A glutamate on an exposed strand gives this site its character, a negative charge next to a shallow patch of nonpolar side chains and loop backbone. The target is a DUF952 domain-containing protein from Gammaproteobacteria, and the binder is a helical miniprotein of 82 residues. Every structure and outcome here is computed, and none is measured.

Target sequence: MPPDYDYVYHLVQARLWEPVVENDGTYYPPTYDADGFTHATANPAALMNVANHFYKDVDGKWYCLRMTEESLAATGVATIWEGTAPVGDKEPDFEGSDVELFPHILGGIKPAAVLEVLPVQRGEDGTFLAVPGVTD

Starting binder: NKLERENRRTFRKVRYKMMNLAFQAGYEEPGFDMDEFRDRMLEVYEEIVANNEFDSPEALAEALEEALAELMAEMLAEALAQ

The binder's first helix lies across the site. Its K13 sits by target D35 and G36, its R15 forms a salt bridge with target E82, and its Y16 reaches between target F37, I80 and L106. Farther along, binder N20, F23 and Q24 meet the loop around target G76 and A78. Each step makes one mutation in the incumbent, the best design so far, and is judged against it.

The first step is R to Y at position 38, on the binder's second helix, where the arginine only grazes target I80. Predicted affinity goes up, and the variant becomes the incumbent. The tyrosine lies against target I80 and E82 and hydrogen-bonds to E82. A ring tipped with a hydroxyl probably suits this pairing of nonpolar and acidic neighbours, enough to outweigh the loss of binder R15's salt bridge and binder M19's contact with I80.

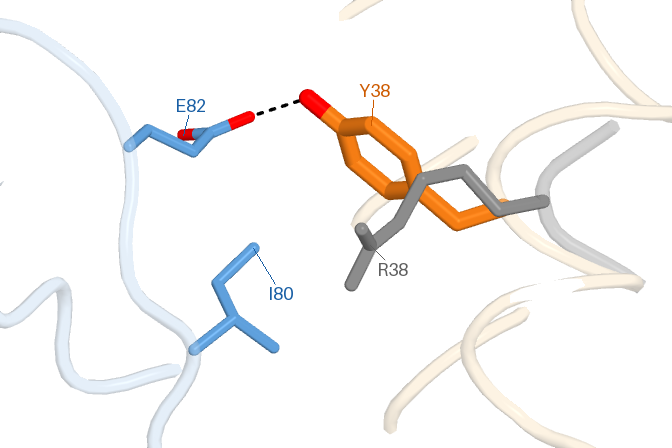
R to Y at position 38 beside target I80 and E82, with the old side chain gray, the new one orange and target residues blue. Throughout, dashed lines are the polar contacts of just the one model drawn; the text counts only contacts that most of the models share.

Next comes Y to W at position 16. The tyrosine rests on target G36, F37, I80, E82 and L106 and hydrogen-bonds to E82. With tryptophan, the binder is predicted to hold the target far less firmly, and no reliable bound arrangement emerges. The larger ring may not fit, and it lacks the hydroxyl.

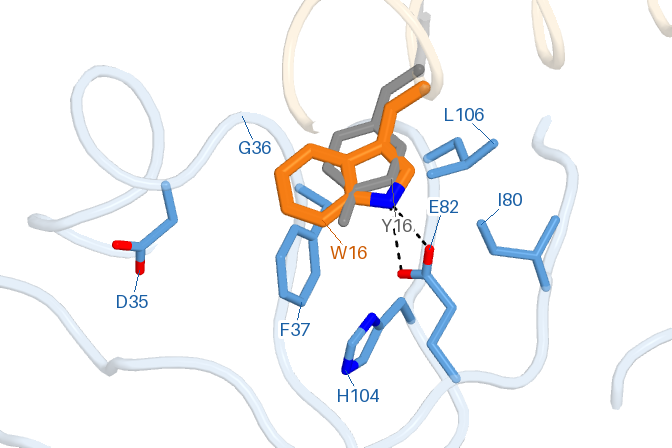
Y to W at position 16, with target F37, I80, E82 and L106.

R to M at position 12 replaces a first-helix arginine that just brushes target A85 and P86. Should this mutation be made, recognition of the target is expected to improve, so it joins Y38 in the incumbent. The methionine makes no lasting contact with the target, and the contacts leave the gain unexplained.

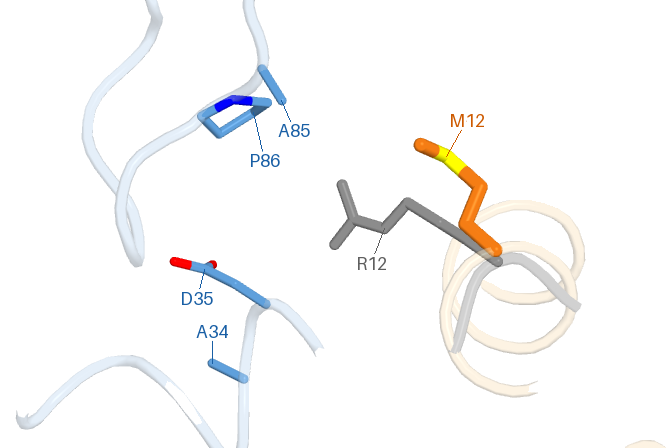
R to M at position 12, with target A34, D35, A85 and P86.

R to I at position 9 changes a residue that leans on target A34, hydrogen-bonds to its backbone and forms a salt bridge with D35. Computed affinity falls sharply, and the variant cannot be placed with confidence. Isoleucine is short and uncharged, so it presumably leaves this acidic spot without a partner.

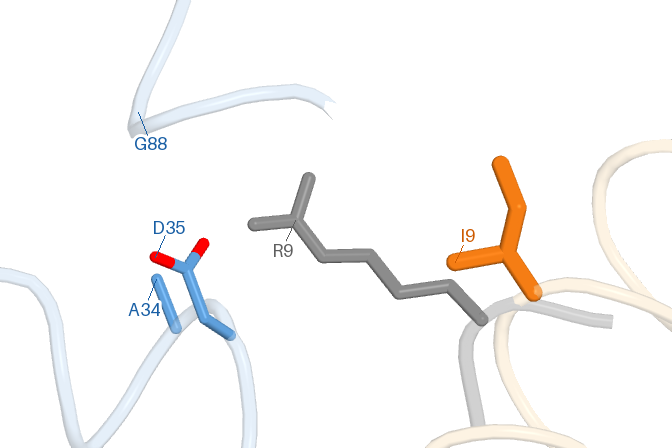
R to I at position 9, with target A34, D35 and G88.

F to W at position 23 enlarges a ring that lies on target A73, G76, V77 and A78. The modelled binder holds the target less firmly, and the phenylalanine stays. Tryptophan touches the same residues, but binder N20 loses its hydrogen bond to the target A78 backbone and binder Y38 comes off I80. The extra bulk seems to shift the binder.

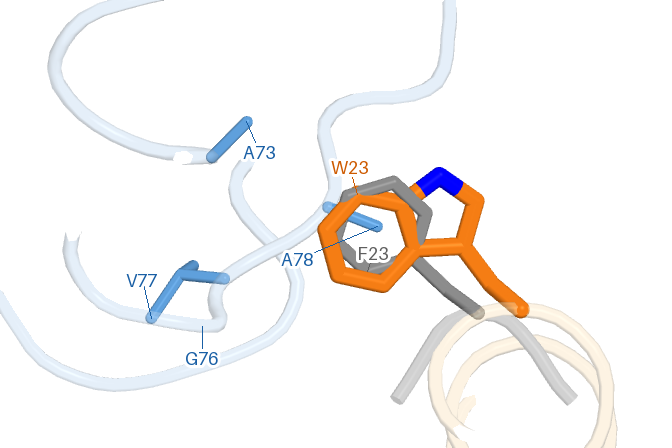
F to W at position 23, with target A73, G76, V77 and A78.

In the incumbent, binder K13 hydrogen-bonds to the backbone of target D33 and lies along D35 and G36. With K to S at position 13, recognition is predicted to deteriorate badly, and no dependable model of the complex results. Serine probably lacks both the reach and the positive charge that suit this acidic stretch.

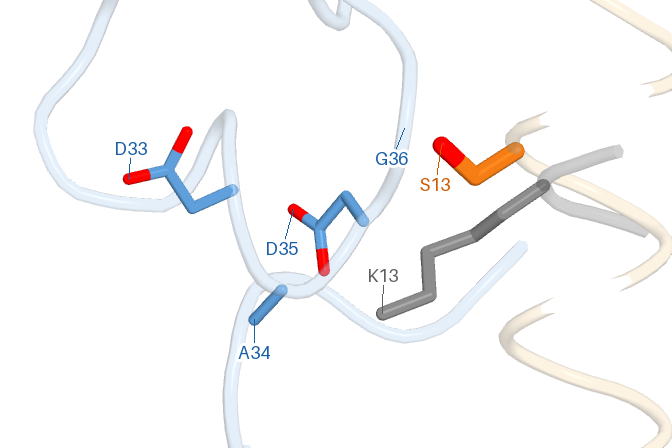
K to S at position 13, with target D33, A34, D35 and G36.

Y to Q at position 16 swaps the ring lying among target F37, I80, E82 and L106 for a flexible amide. Predicted affinity drops steeply, and the binder's placement becomes uncertain. Glutamine can donate a hydrogen bond, which suggests that a donor without a ring is not enough here.

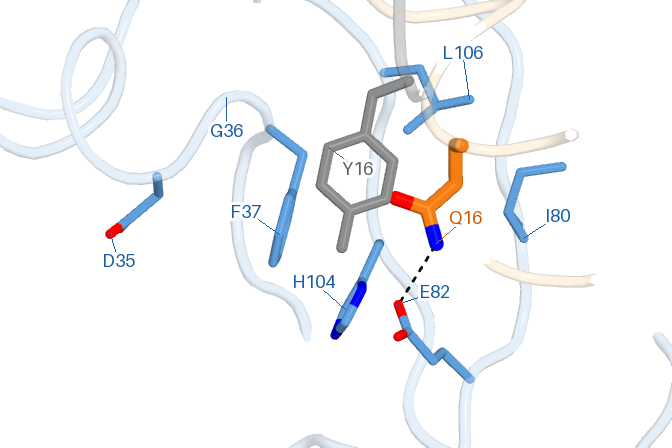
Y to Q at position 16, with target F37, I80, E82 and L106.

M to F at position 19 alters a first-helix residue that now touches target L106. The binder is predicted to hold the target about as firmly as before, and the incumbent stands. Phenylalanine spreads over target A78, I80 and L106, and binder N20 gains a hydrogen bond to the target G76 backbone, but binder Y38 no longer rests against E82. The gains and the loss may cancel.

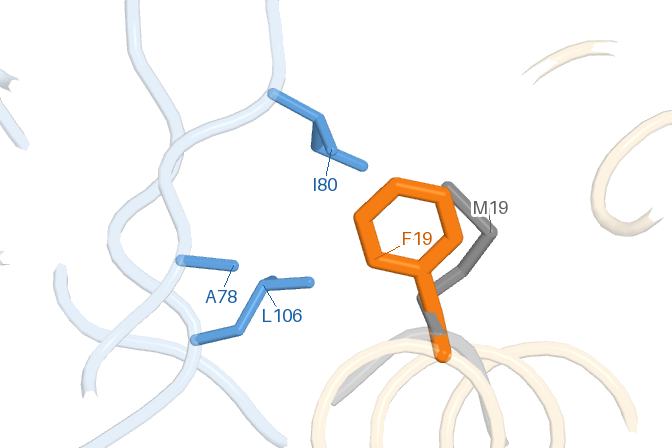
M to F at position 19, with target A78, I80 and L106.

Y to M at position 38 replaces the ring that covers target I80 and hydrogen-bonds to E82. Recognition is expected to suffer greatly, and the calculation yields no trustworthy complex. Methionine could plausibly cover the isoleucine, but it has nothing polar to offer the glutamate.

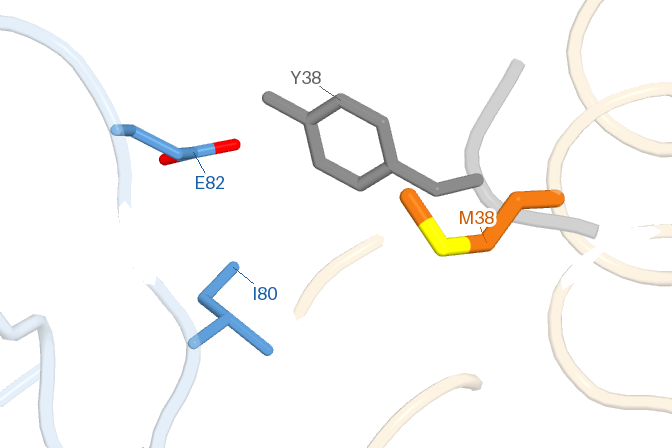
Y to M at position 38, with target I80 and E82.

Y to F at position 16 keeps the ring that meets target F37, I80 and L106 and removes the hydroxyl that bonds to E82. Computed affinity is much lower, with no convincing way for the binder to sit. Since only the hydroxyl differs, its hydrogen bond is probably central to what this tyrosine does.

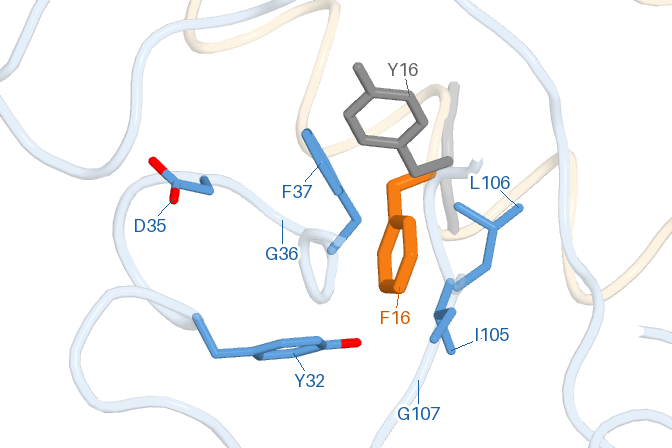
Y to F at position 16, laid onto the earlier design's pose, with target G36, F37 and L106.

F to G at position 23 removes the side chain covering target A73 and the loop from G76 to A78. With glycine, the predicted hold is far weaker and the binder's position is unresolved. Glycine would leave the patch bare and may loosen the helix. Taken with the tryptophan result, this points to a preference for a ring of moderate size.

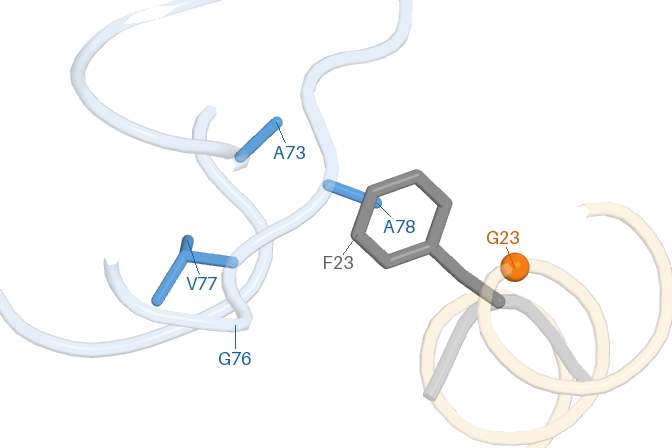
F to G at position 23, laid onto the earlier design's pose, with target A73, G76, V77 and A78.

Y to F at position 38 retains the ring beside target I80 and deletes the hydroxyl bonded to E82. Should this mutation be made, recognition is predicted to worsen greatly, and no bound structure can be trusted. The starting arginine allowed a modelled complex, whereas methionine and phenylalanine do not, so a wholly nonpolar residue beside E82 appears costly.

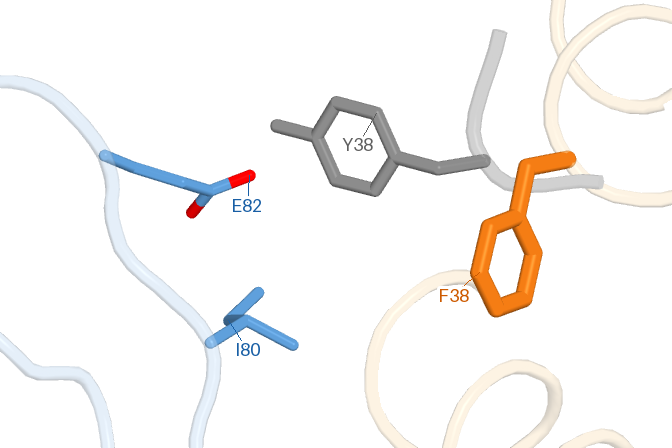
Y to F at position 38, with target I80 and E82.

Q to H at position 24 changes a first-helix residue that hydrogen-bonds to the backbone of target G76. Predicted affinity goes far down, leaving the binding geometry in doubt. Histidine is shorter and stiffer than glutamine and may fit poorly against the loop.

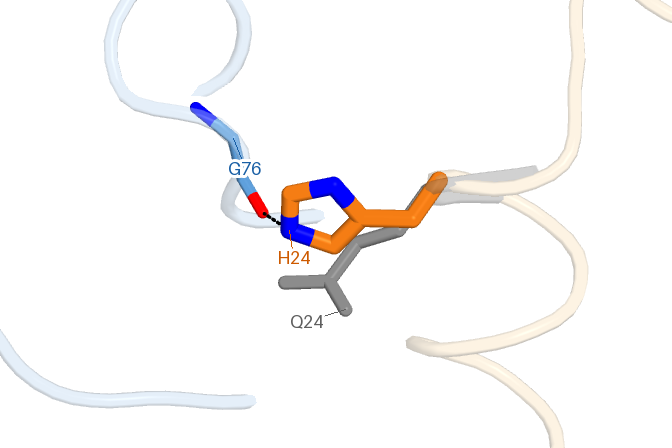
Q to H at position 24, with target G76.

Y to M at position 16 puts a flexible nonpolar chain in place of the tyrosine that contacts target F37, I80 and L106 and bonds to E82. The binder is expected to hold the target much less firmly, and it finds no reliable position. Methionine has neither ring nor donor, and both appear to matter.

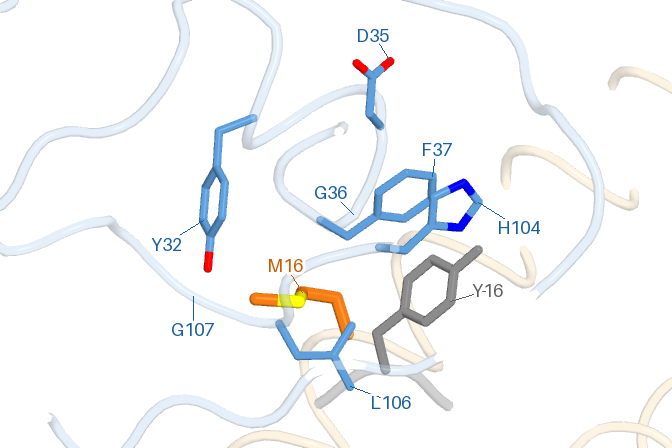
Y to M at position 16, with target G36, F37, H104 and L106.

R to E at position 15 reverses the charge of a residue that now only skims target E82. Modelled recognition deteriorates severely, with no credible complex to inspect. The likely cause is repulsion from E82, since charges act on each other even without close contact.

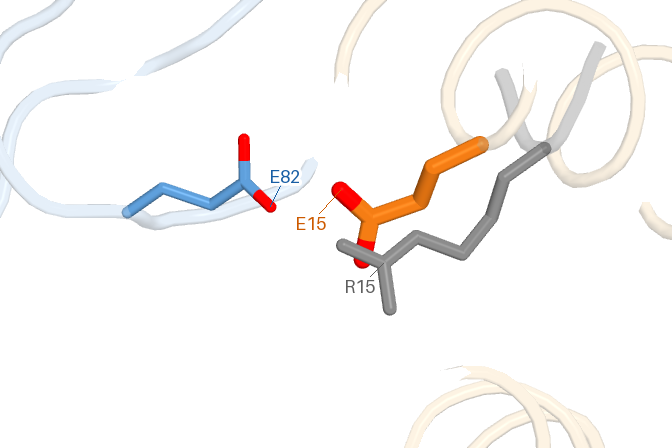
R to E at position 15, with target E82.

K to M at position 13 keeps a long chain beside target D35 and G36 but removes the amino group bonded to the D33 backbone. Computed affinity plunges, and the arrangement of the complex is uncertain. As with serine, the charged tip is missing, so length alone seems insufficient.

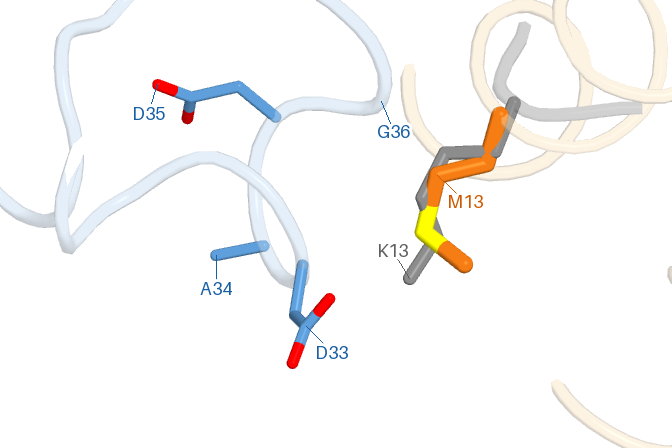
K to M at position 13, with target D33, A34, D35 and G36.

Y to H at position 16 brings a smaller, polar ring to the spot where tyrosine touches target G36, F37, I80, E82 and L106. The predicted hold is weaker, though the loss is milder than for the other replacements here, and the tyrosine stays. Histidine keeps the hydrogen bond to E82 and all the packing except that on G36. Binder K13 gains a bond to the target A34 backbone, while binder N20 loses its bond to A78. A single ring with a donor seems to be what fits, with tyrosine filling the space better.

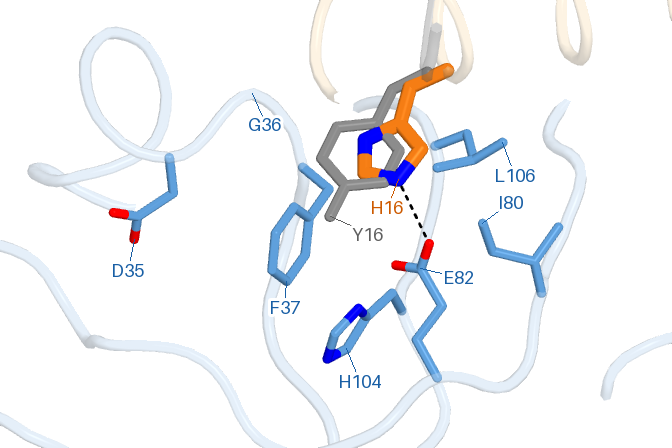
Y to H at position 16, with target G36, F37, I80, E82 and L106.

N to Q at position 20 lengthens a side chain that rests on target L106 and hydrogen-bonds to the backbone of A78 and L106. Recognition is predicted to improve greatly, and the variant becomes the incumbent. Glutamine still rests on L106, but its amide now bonds to the backbone of target G76 and A78, while binder Q24 gives up its bond to G76. The added methylene probably lets the amide meet the loop at a better angle.

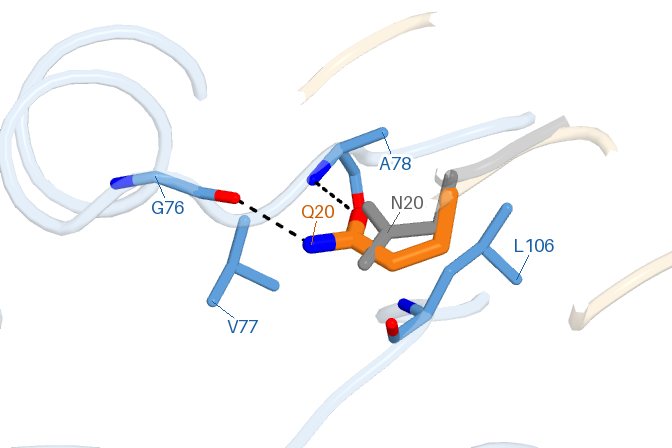
N to Q at position 20, with target G76, V77, A78 and L106.

The best design overall carries R to M at position 12, N to Q at position 20 and R to Y at position 38. It is predicted to bind far better than the starting design, and its interface is modelled with confidence.

Final binder: NKLERENRRTFMKVRYKMMQLAFQAGYEEPGFDMDEFYDRMLEVYEEIVANNEFDSPEALAEALEEALAELMAEMLAEALAQ

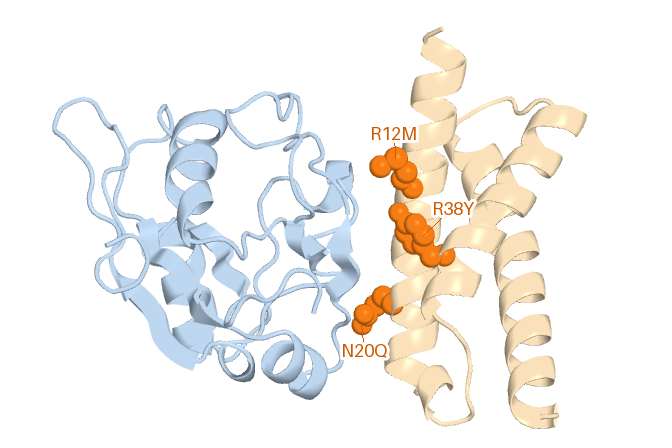
The final complex, with the target pale blue, the binder pale orange and the side chains that differ from the start as orange spheres.

For this target, the predictions favor tyrosines at binder positions 16 and 38, each laying a ring against target I80 and offering a hydroxyl to E82. They favor long, positive side chains at binder positions 9 and 13, facing the acidic stretch from target D33 to G36. At the other end of the site, they favor glutamine at binder position 20 to bond to the backbone of target G76 and A78, and phenylalanine at position 23 to cover that loop. Binder position 19 accepts methionine or phenylalanine, and position 12 prefers methionine to arginine for reasons that remain unclear. The predictions argue against purely nonpolar replacements at binder positions 9, 13, 16 and 38, a negative charge at 15, tryptophan at 16 or 23, glycine at 23 and histidine at 24.